# Binder variants against bacterial methylmalonyl-CoA epimerase

The target is a bacterial methylmalonyl-CoA epimerase.

Target sequence: MKPPKQIEHIGIAVTDLNQSVEFYTNFLGFKLLGFEHIESEKVRVAFLEIGETRLELLEATSSDSPINHFIEKRGEGIHHIAFQVDNVVERLNFLKEQGIKLIHEIPKEGAHGNLVAFLNPKSTNGVLLEFCQPRLTDNEENH

Starting binder sequence: MSENPKDFSFADLKAVGEEEGVEEAQALFDRRQAKAFAKYPGSRYMNLKWSIISKFYVSYVMEVLFGF

The two are predicted to dock like this:
């Protein structure tokens, strides 16, 4: 079983997205890739590129967003970390064999997507970690 | 489909998870994700939306249902 290849992305909960984006780009030198507003989830996301990795800054757009709940309980900070791995299923099976509790396996994303699974934060020092297995390429045409 | 894929949300998973359990919520997620990706193939928006819903549901399950 190979080590994780890299951090795929880090999600960071922030109170003020525009202010944080300005800080990260102007003072820390990150490149802004864009924004997305996922209205159903009441969250705005800014994508910051760094090498093969990215940061995802997450802002609640209303008080009933899960991001606002996170910030009220824990403050601003890292919400989750995604690791790129070669084989999510094998890693989950190994963890089960070692007696490590799993919450559940997230099914495959659609035709283009990655396989994703989440670890139990009790096993990872209170941080939500996910394993992300990309398809063999960045491109859906391999399948 | 009777429901717009853009309207499906974490709240829908939470409701099913509370009423029917985590396995049924996962099954609902799988069905609705599949329909959304079939209707909007290759959509970066939909990929992001379903990834976010997944993270929110896992965080909720850990915090509320398992006391983390």
């Amino acid at each position: 079983m190979k080590p994780p290849k890299q951090i795929e992305h880090i999600g960071i909960a922030v109170t003020d997205l525009n202010q944080s984006v300005e800080f990260y780009t102007n003072f820390l030198g990150f490149k802004l890739l864009g924004f997305e507003h996922i209205e159903s989830e009441k969250v705005r996301v800014a994508f910051l590129e760094i090498g093969e990795t990215r940061l995802e800054l997450l802002e609640a757009t209303s008080s009933d967003s899960p991001i606002n709940h996170f910030i009220e309980k824990r403050g601003e900070g890292i919400h989750h970390i995604a690791f790129q791995v070669d084989n999510v299923v094998e890693r989950l099976n190994f963890l089960k064999e070692q007696g490590i509790k799993l919450i559940h396996e997230i099914p495959k994303e659609g035709a283009h997507g990655n396989l994703v699974a989440f670890l139990n934060p009790k096993s990872t020092n209170g941080v939500l970690l996910e394993f992300c297995q990309p398809r063999l390429t960045d491109n859906e045409e391999n399948h | 489909m009777s429901e717009n894929p853009k309207d499906f949300s974490f709240a829908d998973l939470k409701a099913v998870g509370e009423e029917e359990g985590v396995e049924e919520a996962q099954a609902l997620f799988d069905r609705r994700q599949a329909k959304a990706f079939a209707k909007y193939p290759g959509s970066r928006y939909m990929n992001l939306k379903w990834s976010i819903i997944s993270k929110f549901y896992v965080s909720y399950v850990m915090e509320v249902l398992f006391g983390f």

All structures and binding outcomes here are computed predictions, untested by experiment.

## The binder's third helix and tail

Could D7N, I53V and F66I together cost the starting binder some of its grip?

Prediction: Yes, the grip loosens. Binder residue 7 still grazes target S40, residue 53 still meets target E41, and I66 sits more firmly against target K122 than F66 does. These contacts do not explain the decline. The starting design remains the template, the best design so far, on which each mutant is built.

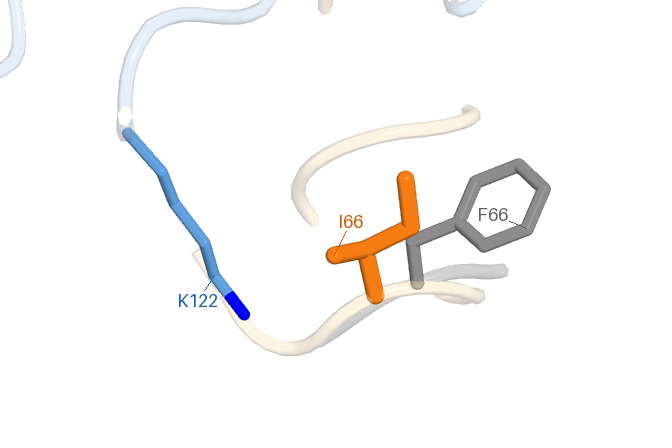
F66I beside target K122, with the old side chain gray, the new one orange and target residues blue. In every panel, a dashed line is a polar contact in that particular model; only those that persist from model to model count as bonds in the text.

Does S51A affect how the binder binds?

Prediction: It seems to, and binding weakens greatly. Binder S51 has no steady target contact, yet the mutant cannot be placed reliably. The serine hydroxyl may matter within the binder itself, and the template keeps it.

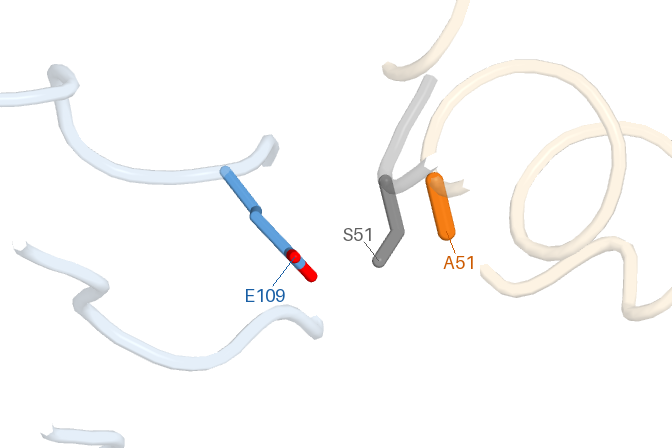
S51A laid onto the template's pose, near target E109.

Should I expect E63Y to boost binding?

Prediction: No, expect a steep decline. Binder E63 forms a hydrogen bond with target H69 and a salt bridge with target K73. A bulky, neutral tyrosine cannot preserve that charge pair, which may be why no convincing complex emerges. E63 stays.

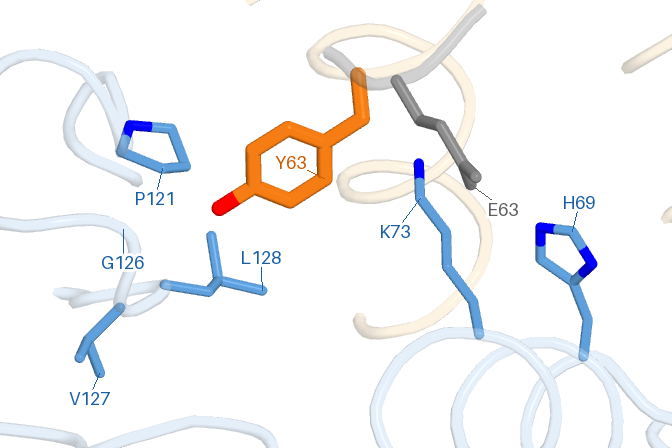
E63Y laid onto the template's pose, near target H69, K73 and P121.

After L48I, M62V and F68I, how well does this binder bind?

Prediction: Probably better than before. Binder I48 keeps leucine's contacts with target E36, I38 and F47. The shorter V62 holds target I103 and P121 but loses N120, while I68 in the tail retains only target K122. Reduced contact does not readily explain a gain, and no single replacement can take the credit. This mutant becomes the template.

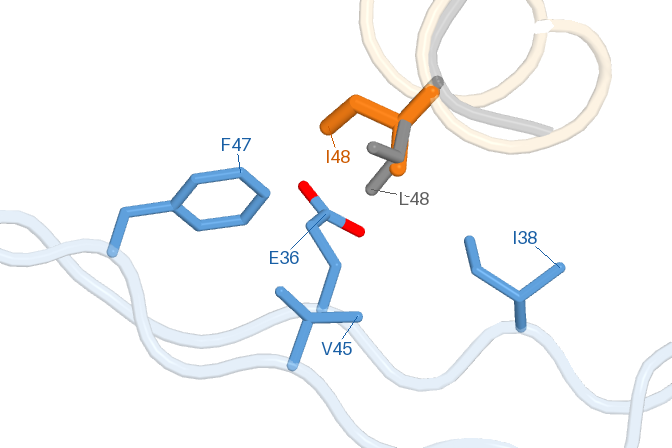
L48I against target E36, I38, V45 and F47.

Could restoring methionine with V62M cost the binder some grip?

Prediction: Yes, the grip loosens. Methionine reaches target N120 as well as I103 and P121, but the extra contact brings no benefit. Compact valine may fit better in this particular template, which keeps V62.

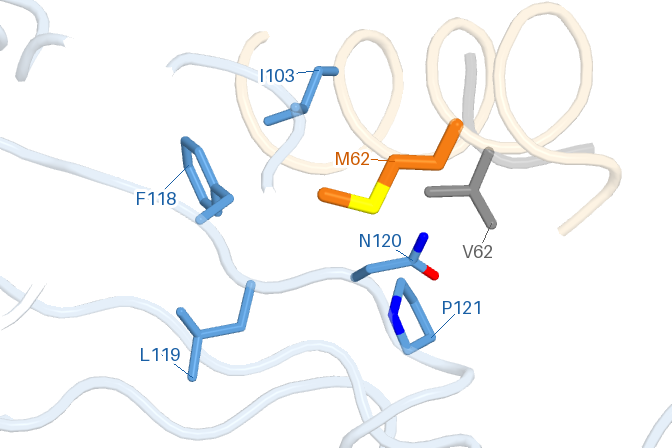
V62M near target I103, N120 and P121.

Do I48L, S54L and V62M together affect binding?

Prediction: They seem to, and binding weakens. Binder residue 48 keeps its partners, L54 adds target K108 to its contact with F118, and M62 regains target N120. Binder F56 and V58 also pick up target E41 and I103, respectively. More contact again fails to help, though V62M, unfavorable alone, may contribute to the loss. The template is unchanged.

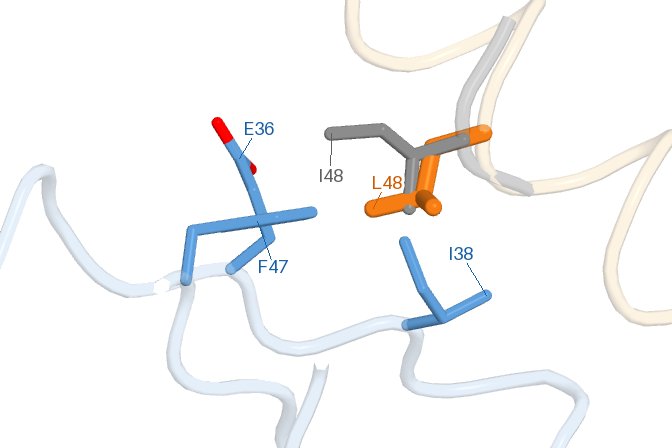
I48L against target E36, I38 and F47.

Should I expect I68F to boost binding?

Prediction: No, expect a large drop. Binder I68 rests on target K122, whereas the phenylalanine mutant has no dependable placement. The starting design accommodates the same ring, so its fit probably depends on nearby binder residues such as 62. The template keeps I68.

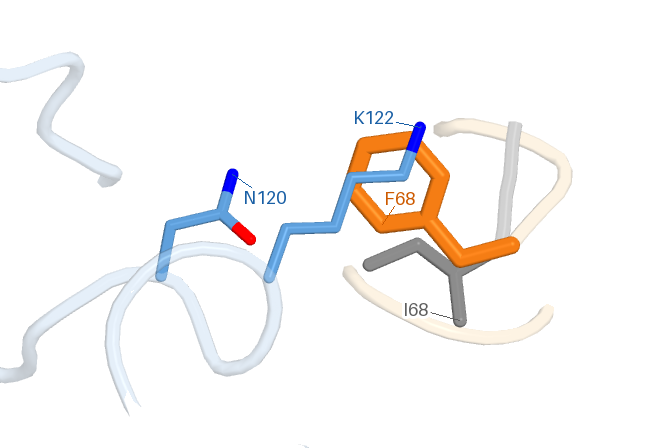
I68F near target N120 and K122.

## Around target I38, E41 and F118

After I53Y, how well does this binder bind?

Prediction: Probably far less well. Binder I53 lies against target E41, and with tyrosine the binding arrangement becomes uncertain. A large ring may crowd a space suited to isoleucine. I53 is retained.

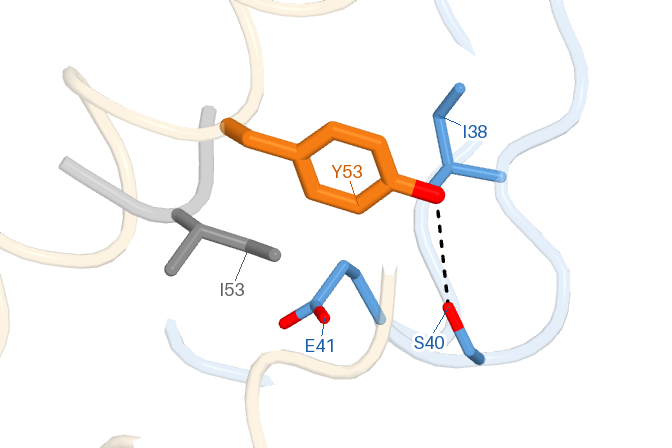
I53Y near target I38, S40 and E41.

Could F29N, D30E and I53K cost the binder some grip?

Prediction: Yes, the grip loosens drastically. In the template, F29 has no steady target contact, D30 pairs with target K108, and I53 touches target E41. The mutant finds no reliable position and is dropped. Lysine might seem a good partner for that glutamate, but making two hydrophobic positions polar may disturb the binder's helical packing.

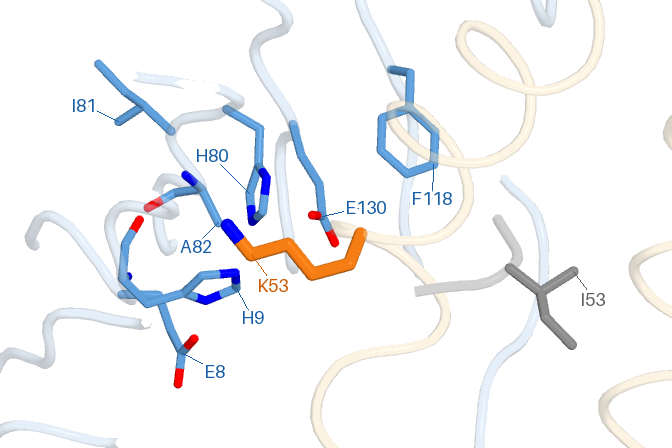
I53K laid onto the template's pose, with target H9, H80, F118 and E130.

Do A38K, Y45R and S54G affect binding?

Prediction: They seem to, and binding weakens sharply. Binder Y45 and S54 lean on target I38 and F118, respectively, while binder A38 has no lasting contact. The mutant's contacts cannot be assigned. Losing an aromatic ring and putting flexible glycine in a helix could both hurt, and the template stands.

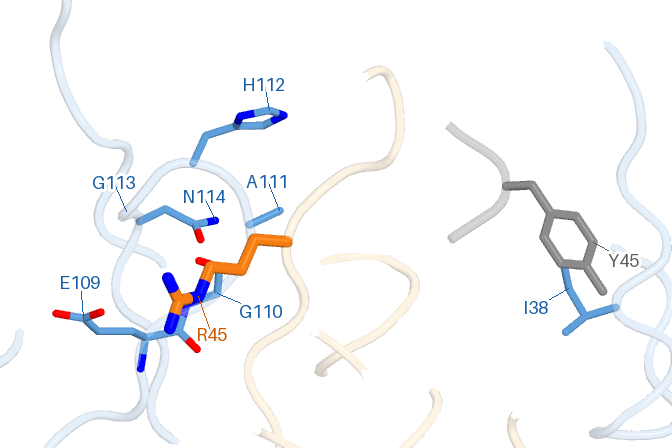
Y45R laid onto the template's pose, with target I38, A111 and H112.

Should I expect F8N, R44N and Y45K to boost binding?

Prediction: No, expect a severe decline. Binder F8 brushes target S40 and E41, R44 forms a salt bridge with target E36, and Y45 covers target I38. No trustworthy complex is modelled, so the mutant is set aside. Both mutants with a positive charge at 45 fare badly, although neither isolates that replacement.

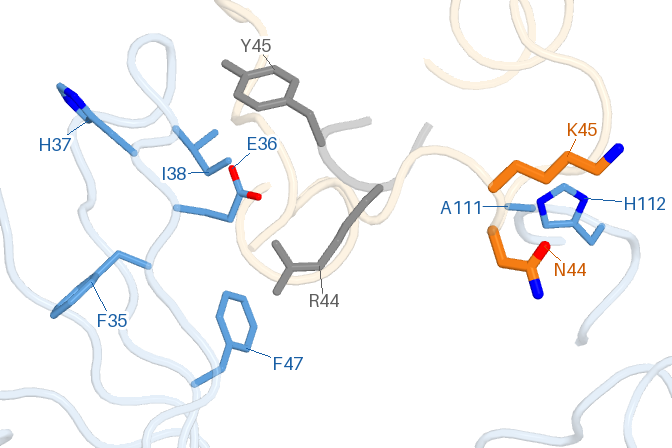
Y45K and R44N laid onto the template's pose, near target E36, I38 and F47.

## Around target H79 and the flanking contacts

After S59Y, V62M and I68F, how well does this binder bind?

Prediction: Probably better than before. Binder S59 only skims target L128, but Y59 packs against target F70, H79 and L128 and hydrogen-bonds to the H79 backbone. Binder M62 spans target I103, N120, P121 and K122. Binder F68 lies on target R74, P121, K122 and G126, with a backbone hydrogen bond to K73, and binder V58 gains target L128.

V62M and I68F each hurt alone, so context matters. Tyrosine's ring and hydroxyl may anchor the helix, or M62 and F68 may work as a pair. All three replacements enter the template.

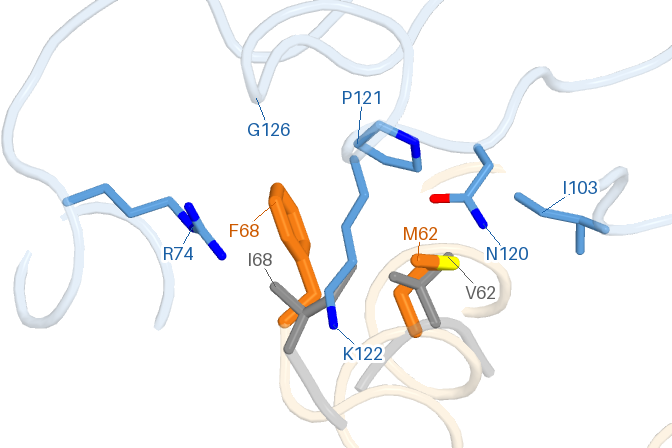
I68F and V62M among target R74, I103, N120, P121, K122 and G126.

Could Q33H cost the binder some grip?

Prediction: Yes, much of the grip is lost. Binder Q33, on the second helix, only just reaches target E109, yet the histidine mutant has no clear placement. So light a contact does not explain the loss. Q33 stays.

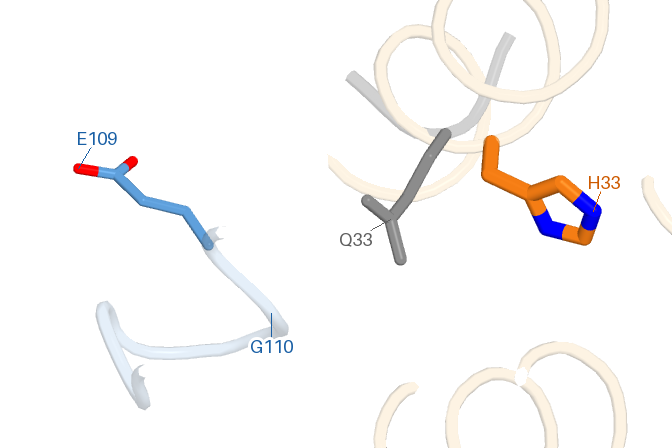
Q33H laid onto the template's pose, near target E109 and G110.

Do K6S, K49I and I52N affect binding?

Prediction: They seem to, and binding falls steeply. Binder K6 grazes target S40, K49 lies along target I38 and hydrogen-bonds to S40, and I52 sits against target I38 and E41. The mutant, whose position is uncertain, is discarded. Isoleucine cannot make lysine's side-chain hydrogen bond, and asparagine is a poor substitute in hydrophobic packing, so either could contribute.

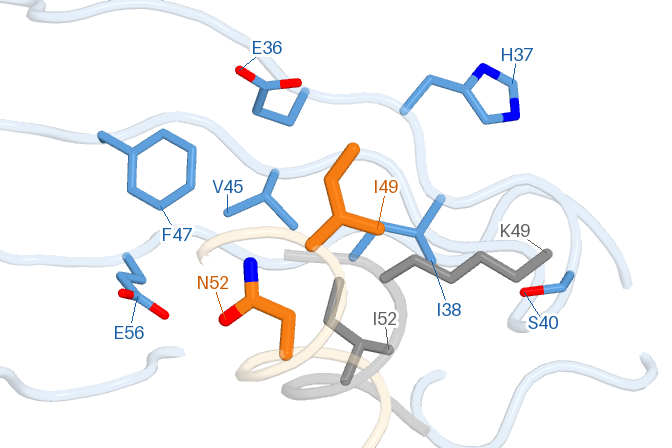
I52N and K49I near target I38, S40, V45 and F47.

Should I expect D30P, Y59M and F68L to boost binding?

Prediction: No, expect a large decline. The replacements remove the binder's charge partner for target K108 and the rings that meet target F70 and P121. Proline may also distort the second helix. With no credible complex, these effects cannot be separated, and the template is kept.

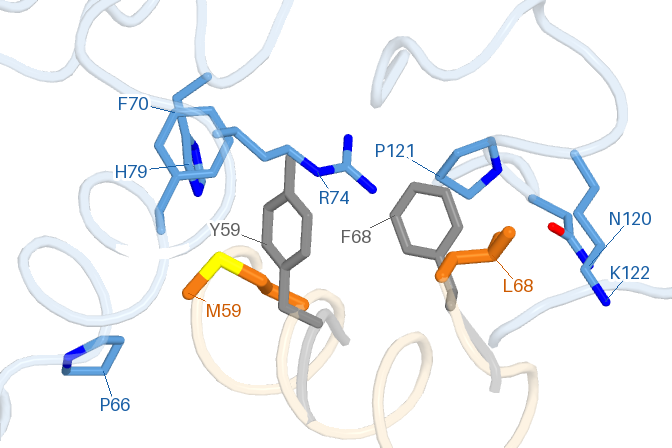
F68L and Y59M near target F70, R74, H79 and P121.

After F37H, K55R and F68W, how well does this binder bind?

Prediction: Probably about as well as before. Binder H37 keeps target A111 but loses G110. Binder R55 preserves the salt bridge to target E130, loses contact with H79, and adds hydrogen bonds to H9 and H80. Binder W68 reproduces phenylalanine's contacts, and binder F66 gains target K101. Conserving charge at 55 and an aromatic ring at 68 may explain the tolerance. The template does not change.

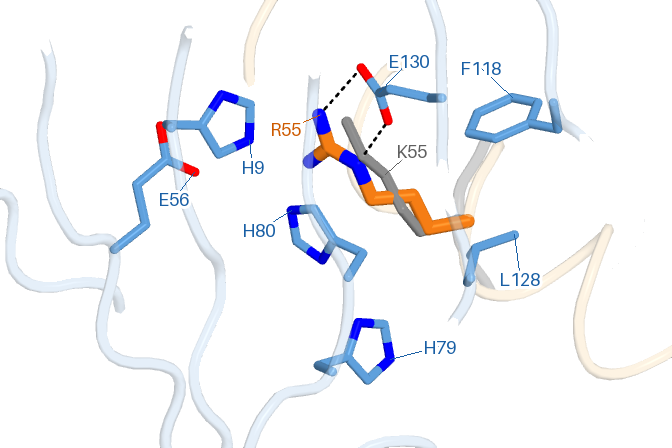
K55R among target H9, H79, H80, F118, L128 and E130.

## The edges of the interface

Could F10K cost the binder some grip?

Prediction: Yes, the grip loosens greatly. Binder F10, on the first helix, rests on target P66 and makes a backbone hydrogen bond to target E41. The mutant cannot be positioned with confidence. Lysine retains the backbone groups, so losing the ring is the likelier cause. F10 stays.

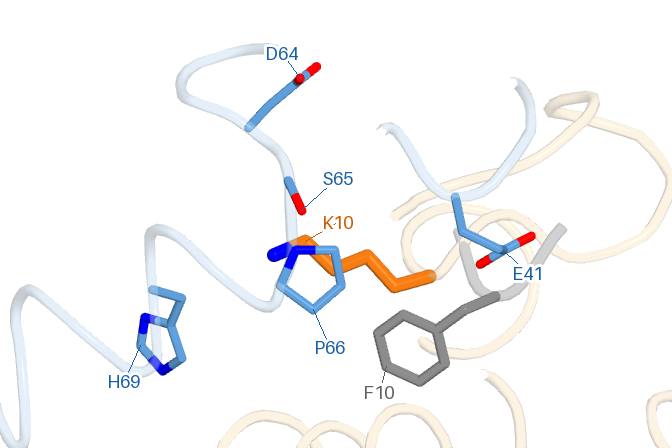
F10K laid onto the template's pose, near target E41, P66 and H69.

Does L65K affect how the binder binds?

Prediction: It seems to, and binding improves. Neither leucine nor lysine at binder position 65 has a steady target contact, so contacts do not explain the gain. A charged side chain may better suit a position facing solvent. The template takes K65.

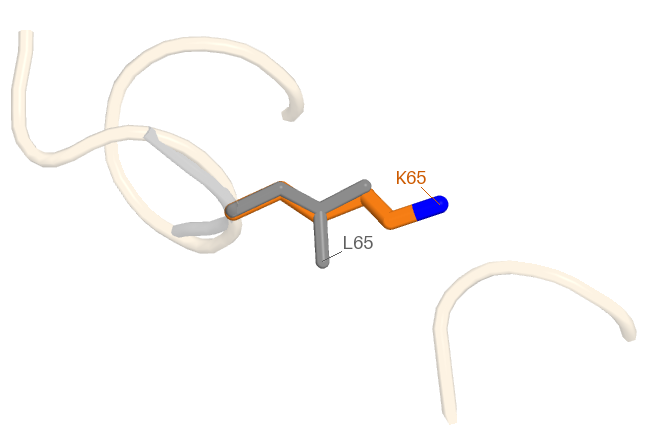
L65K, with no target residue close enough to be drawn.

## The whole interface

The best design overall is the L65K mutant, which differs from the start by L48I, S59Y and L65K. It is predicted to bind far better than the start, with a confidently modelled interface.

Final binder sequence: MSENPKDFSFADLKAVGEEEGVEEAQALFDRRQAKAFAKYPGSRYMNIKWSIISKFYVYYVMEVKFGF

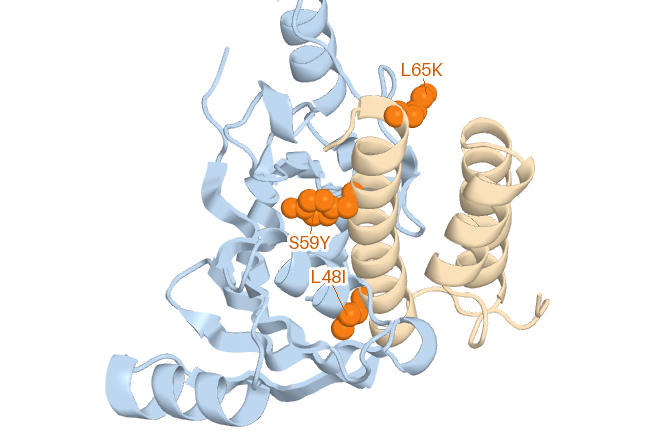
The final complex, with the target pale blue, the binder pale orange and side chains that differ from the start as orange spheres.

The predictions favor an interface carried by the binder's third helix. At one end, Y45, I48, I52 and I53 offer hydrophobic surfaces to the target's I38, E41 and F47 region. In the middle, aromatic F56 and Y59 meet target H79, and lysine or arginine at 55 pairs with target E130. At the far end, M62 and an aromatic residue at 68 cover target P121 and K122, a combination favored alongside Y59.

Around that helix, the favored binder keeps F10 on target P66, K49 hydrogen-bonded to target S40, and lysine at 65. Its D30, R44 and E63 pair with target K108, E36 and K73, respectively. The predictions argue against tyrosine at binder positions 53 or 63, lysine at 10 and, less directly, polar replacements at 45, 52 and 53. They also favor keeping binder S51 and Q33, although neither makes much contact with the target.